Interviewer: The target is a DUF3168 domain-containing protein from Microbacteriaceae: MRQHTAWLVATIQEIPALATKTFVTVAKYPAPSADVKVLPPYVVIHPTAGADKSDRLDGPAVTQSPRFVVHAVGLNADQAAWAAEAIKDQLLINGRGVIPEIPGERPGQVWYTSPLPIQLDTDVSPALCYHVAECGFSSDPA

The starting binder is a nanobody, numbered sequentially along its chain: QVQLVETGGGLVQPGGSLRLSCTASGFDFELYAMTWYRQAPGKQRELVAVINVLGTTRNYTDSVRGRFTISRDNTKNMVYLQMNSLKPEDTAVYYCNVNGLDSWGQGTQVTVSS

Computed backbone of the complex, before any changes:
Amino acid sequence: MRQHTAWLVATIQEIPALATKTFVTVAKYPAPSADVKVLPPYVVIHPTAGADKSDRLDGPAVTQSPRFVVHAVGLNADQAAWAAEAIKDQLLINGRGVIPEIPGERPGQVWYTSPLPIQLDTDVSPALCYHVAECGFSSDPA
Amino acid sequence: QVQLVETGGGLVQPGGSLRLSCTASGFDFELYAMTWYRQAPGKQRELVAVINVLGTTRNYTDSVRGRFTISRDNTKNMVYLQMNSLKPEDTAVYYCNVNGLDSWGQGTQVTVSS
Repeated sequence: MRQHTAWLVATIQEIPALATKTFVTVAKYPAPSADVKVLPPYVVIHPTAGADKSDRLDGPAVTQSPRFVVHAVGLNADQAAWAAEAIKDQLLINGRGVIPEIPGERPGQVWYTSPLPIQLDTDVSPALCYHVAECGFSSDPA
Repeated sequence: QVQLVETGGGLVQPGGSLRLSCTASGFDFELYAMTWYRQAPGKQRELVAVINVLGTTRNYTDSVRGRFTISRDNTKNMVYLQMNSLKPEDTAVYYCNVNGLDSWGQGTQVTVSS
């Protein structure tokens, strides 16, 4: 799980504006918060337990299926959409998912979906816009 | 509880080299970009270099590109700055940092003087 998350983080960090503004919610040091404000655009990655539940239980080797929710945050809808599109462009090339580089594993292509319109987060002041994406991949032992 | 400890600074002649080290603790080091900043006397702190979580992307301010190299060792929670072809204008206190967080170590002094 950690090396799958690290790959996604490193891939998003290739976007210059997001290189120091990519956060992971399960990390010991999450930001932004009420006490740690970050000027958009920024990205929050939420690794999900669903990735472990998609592992097969009946084989000699365990295929992993890491899954992530990715929030691209903007000062307004245009900025959130910009950040979301920049992230999508790192993960899909010509409509096809990239193949992650995970040491000791054989990952498949990234899948990516964006099921929701741009959302408004009114729990912060000033309100922010965010885009919700989900992505993941399967990865076999090498 | 973020702790950042910079070492490796010193006095060096122009054209010389130094290697700075930063030991980081109190956070999941492998999940965050790391940066080097520097602050010369009478100036604001400025970004020097950035490295992503895997070391696959490295960026530098123009004045150091080609002379400085940022690197990291995620097994030791360390980040490094190799400084070659040092110039008097590189004289500064150097700081490492995580994601621009307002948590700073004491820094390490680099002085380039004949």

Where do they meet?

Designer: Every structure and outcome here is a computed prediction, untested by experiment. The binder's CDR2 loop lies against a target helix, from Ala6 to Glu14. CDR1 forms salt bridges with target Arg2, and CDR3 reaches target Thr20 in a loop.

Interviewer: Is this binder improved by the mutations E30L and N99Y?

Designer: Binder Glu30 pairs with target Arg2, and Asn99 rests on target Thr20. Replacing them leaves predicted binding about the same. The pose shifts: Leu30 meets target Ala6, Tyr99 touches target Thr20 and Tyr29, and binder Phe27, Tyr32 and Val98 gather on target Pro30. That packing may offset the lost salt bridge. The starting design remains the parent, the best so far, on which candidates are built.

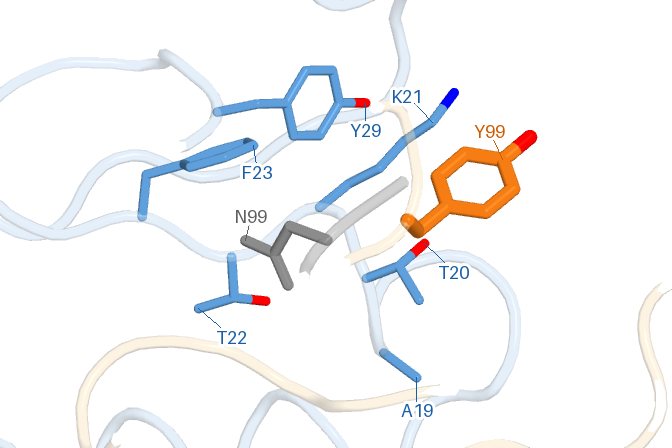
N99Y near target Thr20 and Tyr29, with the old side chain gray, the new one orange and target residues blue. Dashes in these pictures mark polar contacts in a single prediction; the discussion ignores those that don't recur across predictions.

Interviewer: How would L31I and T57V change engagement with the target?

Designer: Binder Leu31 grazes target Arg2, Val9 and Ala27, while Thr57 lies against target Glu14. Predicted engagement weakens greatly, and no reliable pose emerges. Valine lacks threonine's hydroxyl, which may matter beside a glutamate, though either mutation could be responsible.

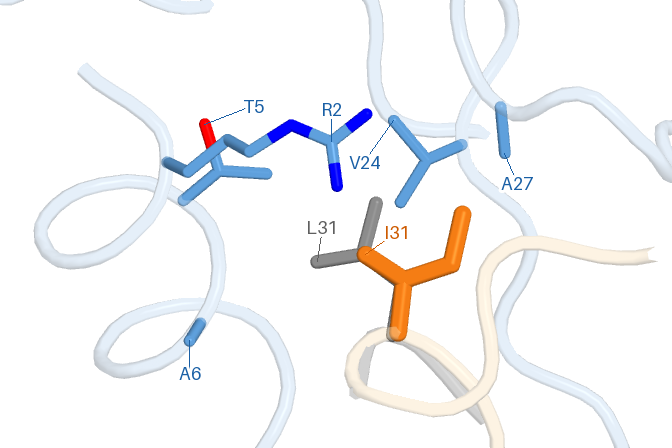
L31I laid onto the parent's pose, near target Arg2 and Ala27.

Interviewer: Which direction does affinity move with Y32L and T57K?

Designer: Binder Tyr32 skims several target residues, including Tyr29 and Pro30, and Thr57 contacts target Glu14. Predicted affinity falls sharply. Lysine might seem suited to a neighbouring glutamate, but there is no trustworthy pose to show such a pairing.

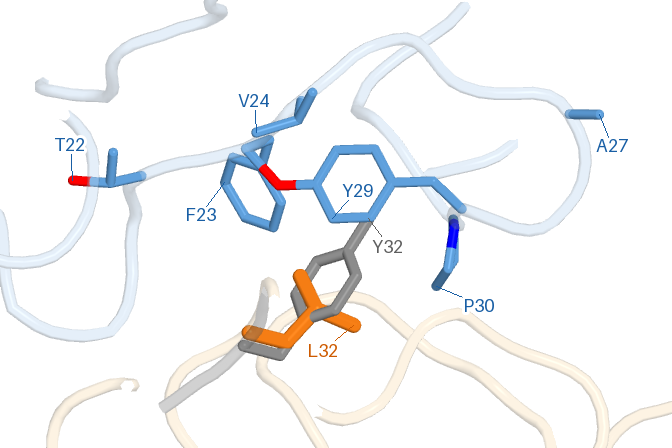
Y32L near target Phe23, Tyr29 and Pro30.

Interviewer: Do L31P and N99H improve the binder?

Designer: Leu31 has only glancing contacts, and Asn99 sits on target Thr20. The prediction shows essentially no change. In a shifted pose, Pro31 brushes target Met1 and His99 keeps the contact with target Thr20, perhaps standing in for asparagine. The parent stays.

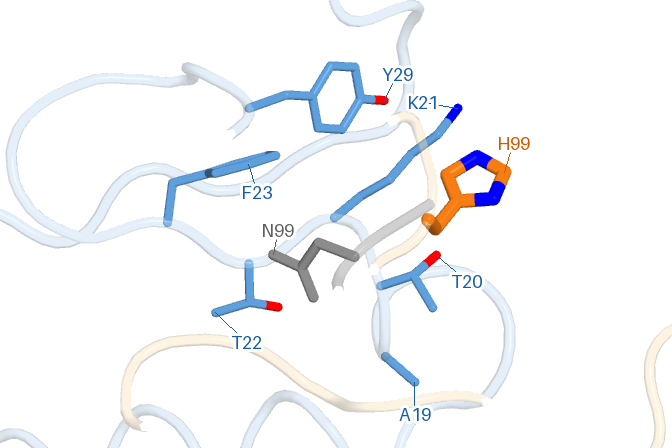
N99H near target Thr20 and Tyr29.

Interviewer: What would D28T and L54F do to engagement?

Designer: Binder Asp28 makes a salt bridge with target Arg2, and Leu54 covers Ala6 and Ala10 on the target helix. Modelled engagement is much weaker, with no dependable placement. Losing the charge or forcing a ring against the helix could each explain it.

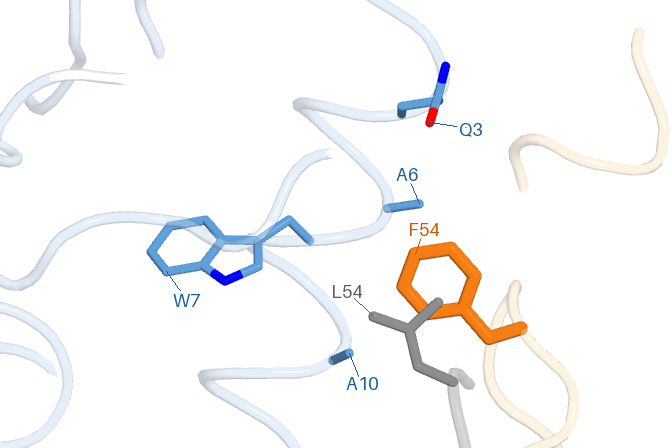
L54F near target Ala6, Trp7 and Ala10.

Interviewer: Where does affinity go with G26I and L54D?

Designer: Gly26, in CDR1, has no lasting contact, while Leu54 covers those two target alanines. Expected affinity goes steeply downward, and the pose is uncertain. Placing a charge against methyl groups is probably costly, because they cannot replace the water it sheds.

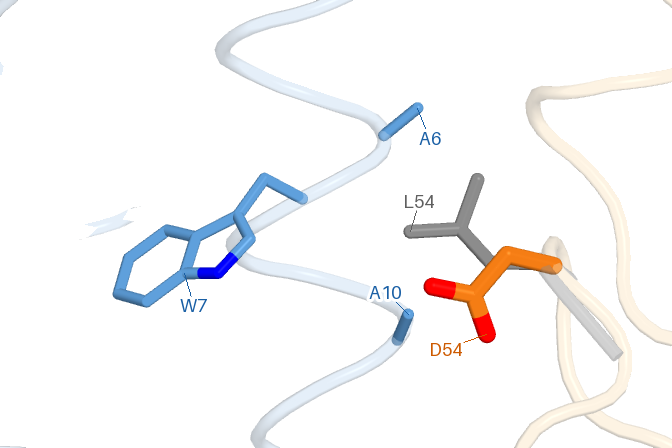
L54D near target Ala6, Trp7 and Ala10.

Interviewer: Is the binder better with L31W and L54W?

Designer: The first leucine lightly touches target Arg2, Val9 and Ala27, and the second lies on the helix alanines. Predicted binding worsens greatly, without a convincing pose. Tryptophan is largely hydrophobic too, so size or shape may be the trouble.

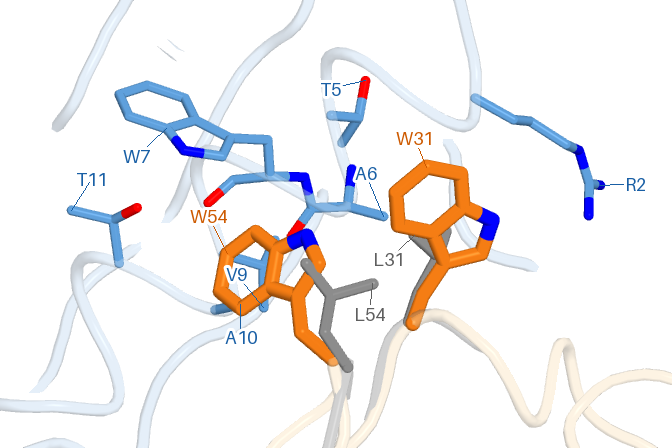
L31W and L54W laid onto the parent's pose, near target Arg2, Ala6 and Ala10.

Interviewer: How would V53F and L54D alter engagement?

Designer: Binder Val53 nestles against target Val9 and Ala10, and its backbone hydrogen-bonds to target Gln13. Leu54 covers the adjoining patch. Computed engagement weakens severely, leaving the placement unresolved. Bulk and charge together plausibly disrupt a close, nonpolar fit.

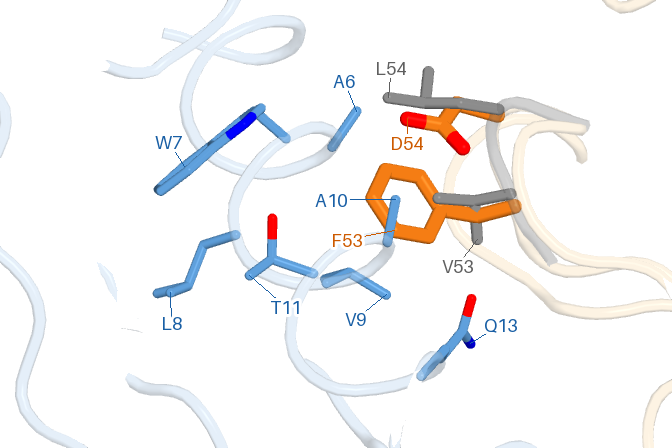
V53F and L54D laid onto the parent's pose, near target Val9, Ala10 and Gln13.

Interviewer: Which way does affinity move with G26S and L54A?

Designer: Binder Gly26 has no regular partner, and Leu54 spans target Ala6 and Ala10. Predicted affinity drops a long way, again without a reliable pose. Alanine may be too short to fill leucine's space.

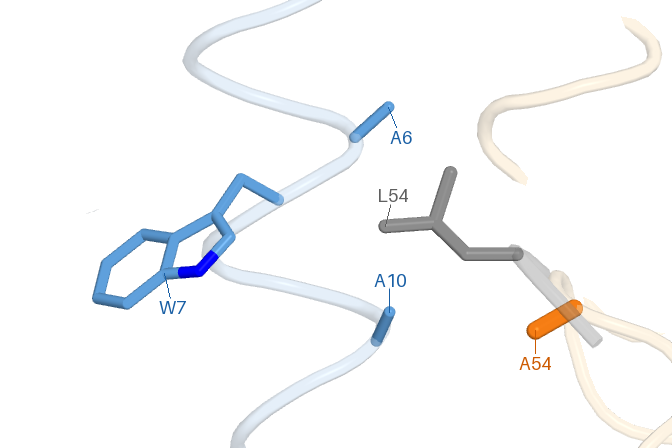
L54A near target Ala6, Trp7 and Ala10.

Interviewer: Is the binder improved by N52G and G100D?

Designer: Asn52, in CDR2, hydrogen-bonds to the backbone of target Ala10 and leans on target Gln13. Gly100, in CDR3, has no steady partner. Predicted binding improves, and this candidate becomes the parent. Gly52 only grazes target Gln13, but Asp100 rests against target Thr20 and hydrogen-bonds to it. That bond may outweigh the lost one, or glycine may let CDR2 settle; the effects are not separated.

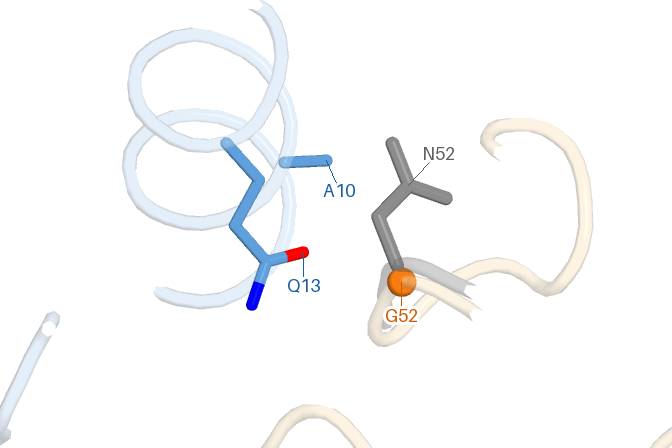
N52G near target Ala10 and Gln13.

Interviewer: How would V53I and N99G change this parent's engagement?

Designer: Val53 contacts target Val9, Ala10 and Gln13. Asn99 touches target Thr20 and now hydrogen-bonds to the backbone of target Thr22. Modelled engagement weakens, so neither mutation is kept. Ile53 extends to target Ala6 and binder Val98 gains target Pro30, but Gly99 makes only faint contacts and binder Asp100 loses its packing against target Thr20. Wider contact with the helix is evidently no guarantee of improvement.

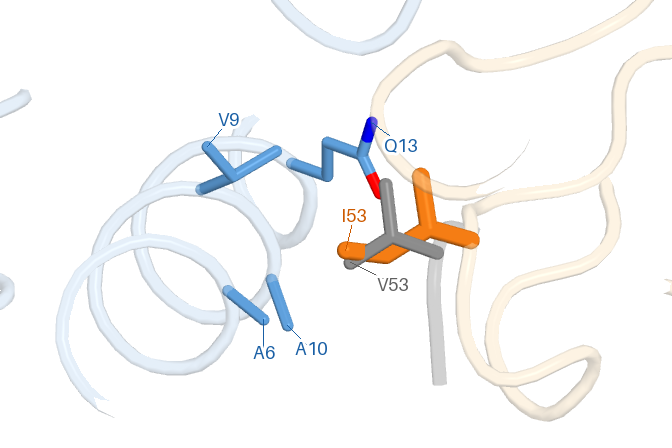
V53I near target Ala6, Val9, Ala10 and Gln13.

Interviewer: Which direction does affinity take with N99G and D102E?

Designer: Asn99 holds target Thr20 and Thr22, while Asp102, also in CDR3, has no persistent contact. Predicted affinity moves strongly upward, making this candidate the parent. Gly99 merely brushes target Thr20 and Tyr29, and Glu102 has no steady partner, but the pose shifts. Binder Val2 and Phe27 gain target Pro30, and binder Glu30 hydrogen-bonds to the backbone of target Met1. Meanwhile Phe27 leaves target Tyr29, and binder Asp28 releases target Ala27 and Lys28. Glycine may permit this rearrangement, but it was also in the previous, poorer candidate, so the accompanying mutation seems to matter.

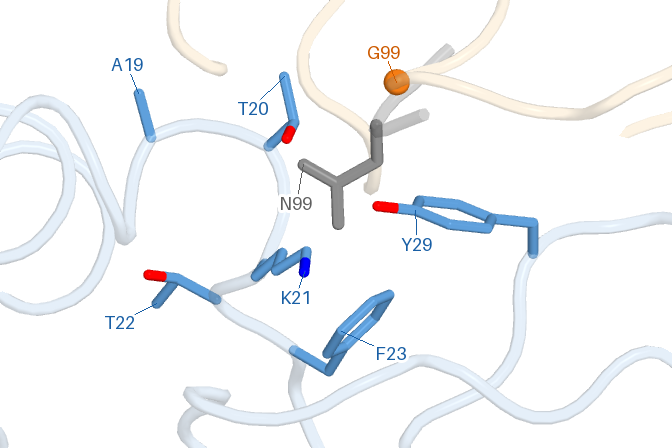
N99G near target Thr20, Thr22 and Tyr29.

Interviewer: Do A33N and G99H make a better binder?

Designer: Binder Ala33 skims target Gln13, Ala19 and Thr20, and Gly99 skims target Thr20 and Tyr29. Predicted binding is far worse, with no credible pose. Histidine at 99 was tolerated earlier, so either the new arrangement has less room or Asn33 may be at fault.

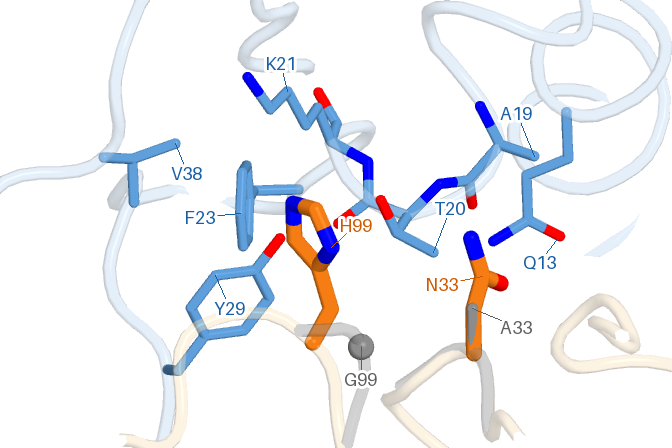
A33N and G99H laid onto the parent's pose, near target Gln13, Thr20 and Tyr29.

Interviewer: How would L31V and D100Q affect engagement?

Designer: In this parent, Leu31 rests on target Met1, and Asp100 lies against target Tyr29 and hydrogen-bonds to it. Computed engagement weakens greatly. Val31 just grazes target Arg2, Gln100 finds no stable partner, and binder Thr57 loses its bond to the backbone of target Ala10. Aspartate's short, charged side chain may suit the tyrosine better, although all three loops lose contacts.

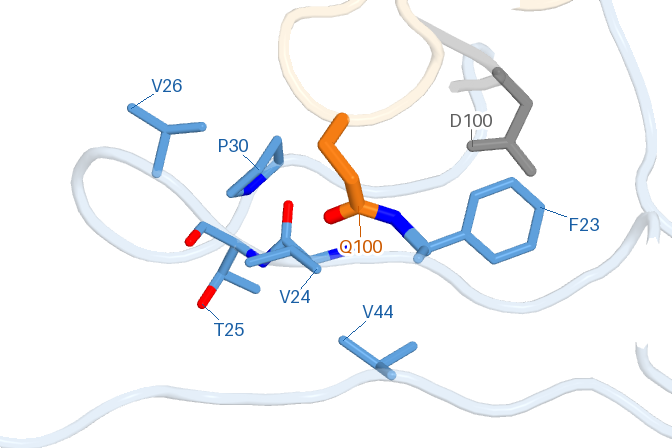
D100Q with the parent laid onto the new pose, near target Phe23, Val24 and Pro30.

Interviewer: Where does affinity move with Y32F and G99S?

Designer: Binder Tyr32 sits against target Tyr29 and Pro30, and Gly99 lightly touches target Thr20 and Tyr29. Expected affinity falls sharply. Phe32 retains only target Pro30, and Ser99 brushes target Tyr29. The missing hydroxyl or reduced backbone freedom could matter, but these modest contact changes hardly explain so large a drop.

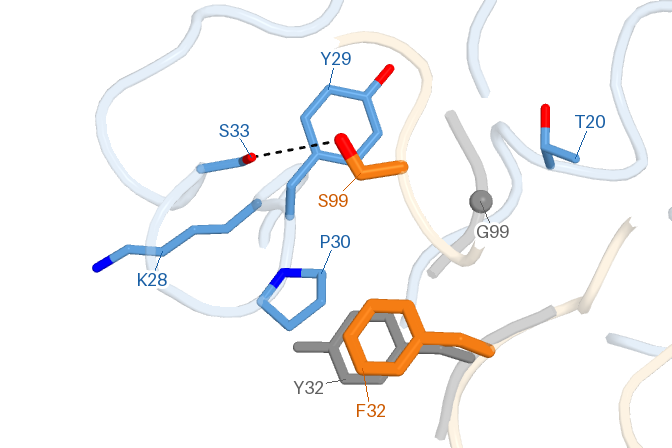
Y32F and G99S near target Thr20, Tyr29 and Pro30.

Interviewer: Is the binder improved by V50L and D100Y?

Designer: Val50, in CDR2, contacts target Thr20, and Asp100 bonds to target Tyr29. Predicted binding worsens greatly, and the placement is uncertain. Both replacements are larger, so crowding is plausible, as is the loss of aspartate's hydrogen bond.

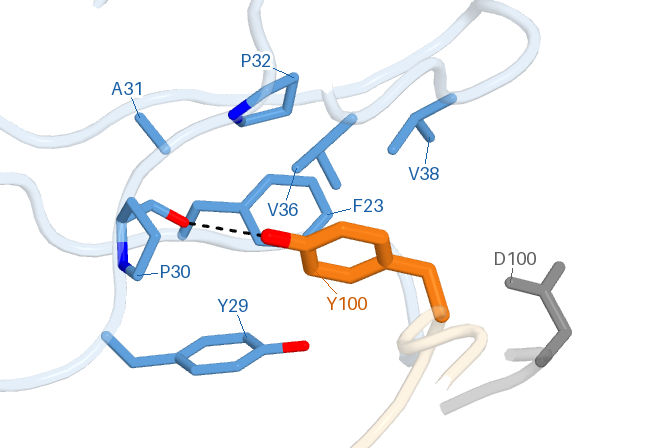
D100Y near target Tyr29, Pro30 and Ala31.

Interviewer: What would G52V and L54A do to engagement?

Designer: Binder Gly52 scarcely reaches target Gln13, while Leu54 still covers target Ala6 and Ala10. Modelled engagement is far weaker. Val52 now presses on target Gln13 and binder Glu102 reaches target Val36, but Ala54 only grazes target Ala10, and binder Glu30, Leu31 and Val53 all lose target Met1. Shortening the leucine probably removes support, though Val52 may contribute.

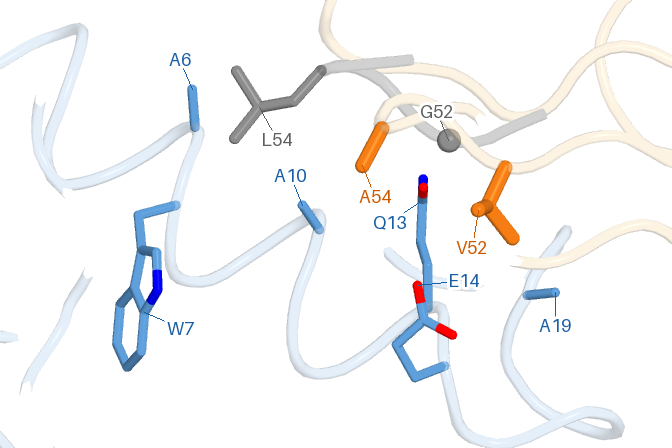
L54A and G52V near target Ala6, Ala10 and Gln13.

Interviewer: Which way does affinity go with A33F and T57D?

Designer: Binder Ala33 lightly touches target Gln13, Ala19 and Thr20. Thr57 lies against target Gln13 and Glu14, hydrogen-bonding to that glutamate and to the backbone of target Ala10. Predicted affinity goes steeply downward, with no dependable pose. Aspartate could repel the glutamate, and phenylalanine may not fit.

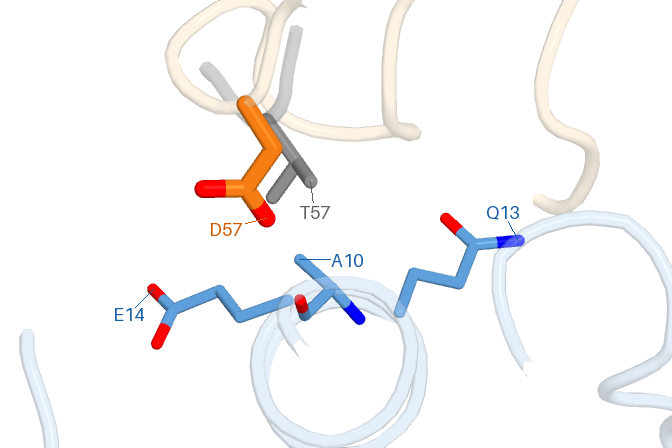
T57D near target Ala10, Gln13 and Glu14.

Interviewer: Which design comes out best?

Designer: The one carrying N52G, N99G, G100D and D102E, which has a confidently modelled interface and is predicted to bind far better than the start: QVQLVETGGGLVQPGGSLRLSCTASGFDFELYAMTWYRQAPGKQRELVAVIGVLGTTRNYTDSVRGRFTISRDNTKNMVYLQMNSLKPEDTAVYYCNVGDLESWGQGTQVTVSS

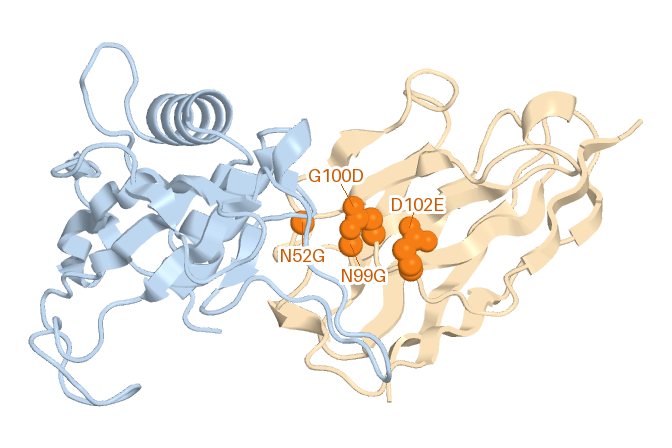
The whole complex, with the target pale blue, the binder pale orange and side chains that differ from the start as orange spheres.

Interviewer: What does this target want from a binder?

Designer: Along the target helix, the predictions favor medium-sized aliphatic side chains: binder Leu54 over target Ala6 and Ala10, and binder Val53 against target Met1 and Val9. Beside them, binder Thr57 offers a small, neutral side chain that can hydrogen-bond. Every candidate replacing Leu54 or Thr57 fares far worse, though always with a second mutation present.

At the target's Tyr29 and Pro30 loop, they favor aromatic and aliphatic packing from binder Val2, Phe27, Tyr32, Val98 and Leu101, plus a hydrogen bond from binder Asp100. Elsewhere, binder Glu30 and Leu31 hold target Met1, and binder Val50 covers target Thr20. Glycines at binder positions 52 and 99, with Glu102, belong to the favored combination, though none is shown to help alone.

On the binder, the predictions argue against rings, charge or truncation at 54, charge or a missing hydroxyl at 57, and added bulk at 33 or 100. They favor a design that fits the helix and the loop together.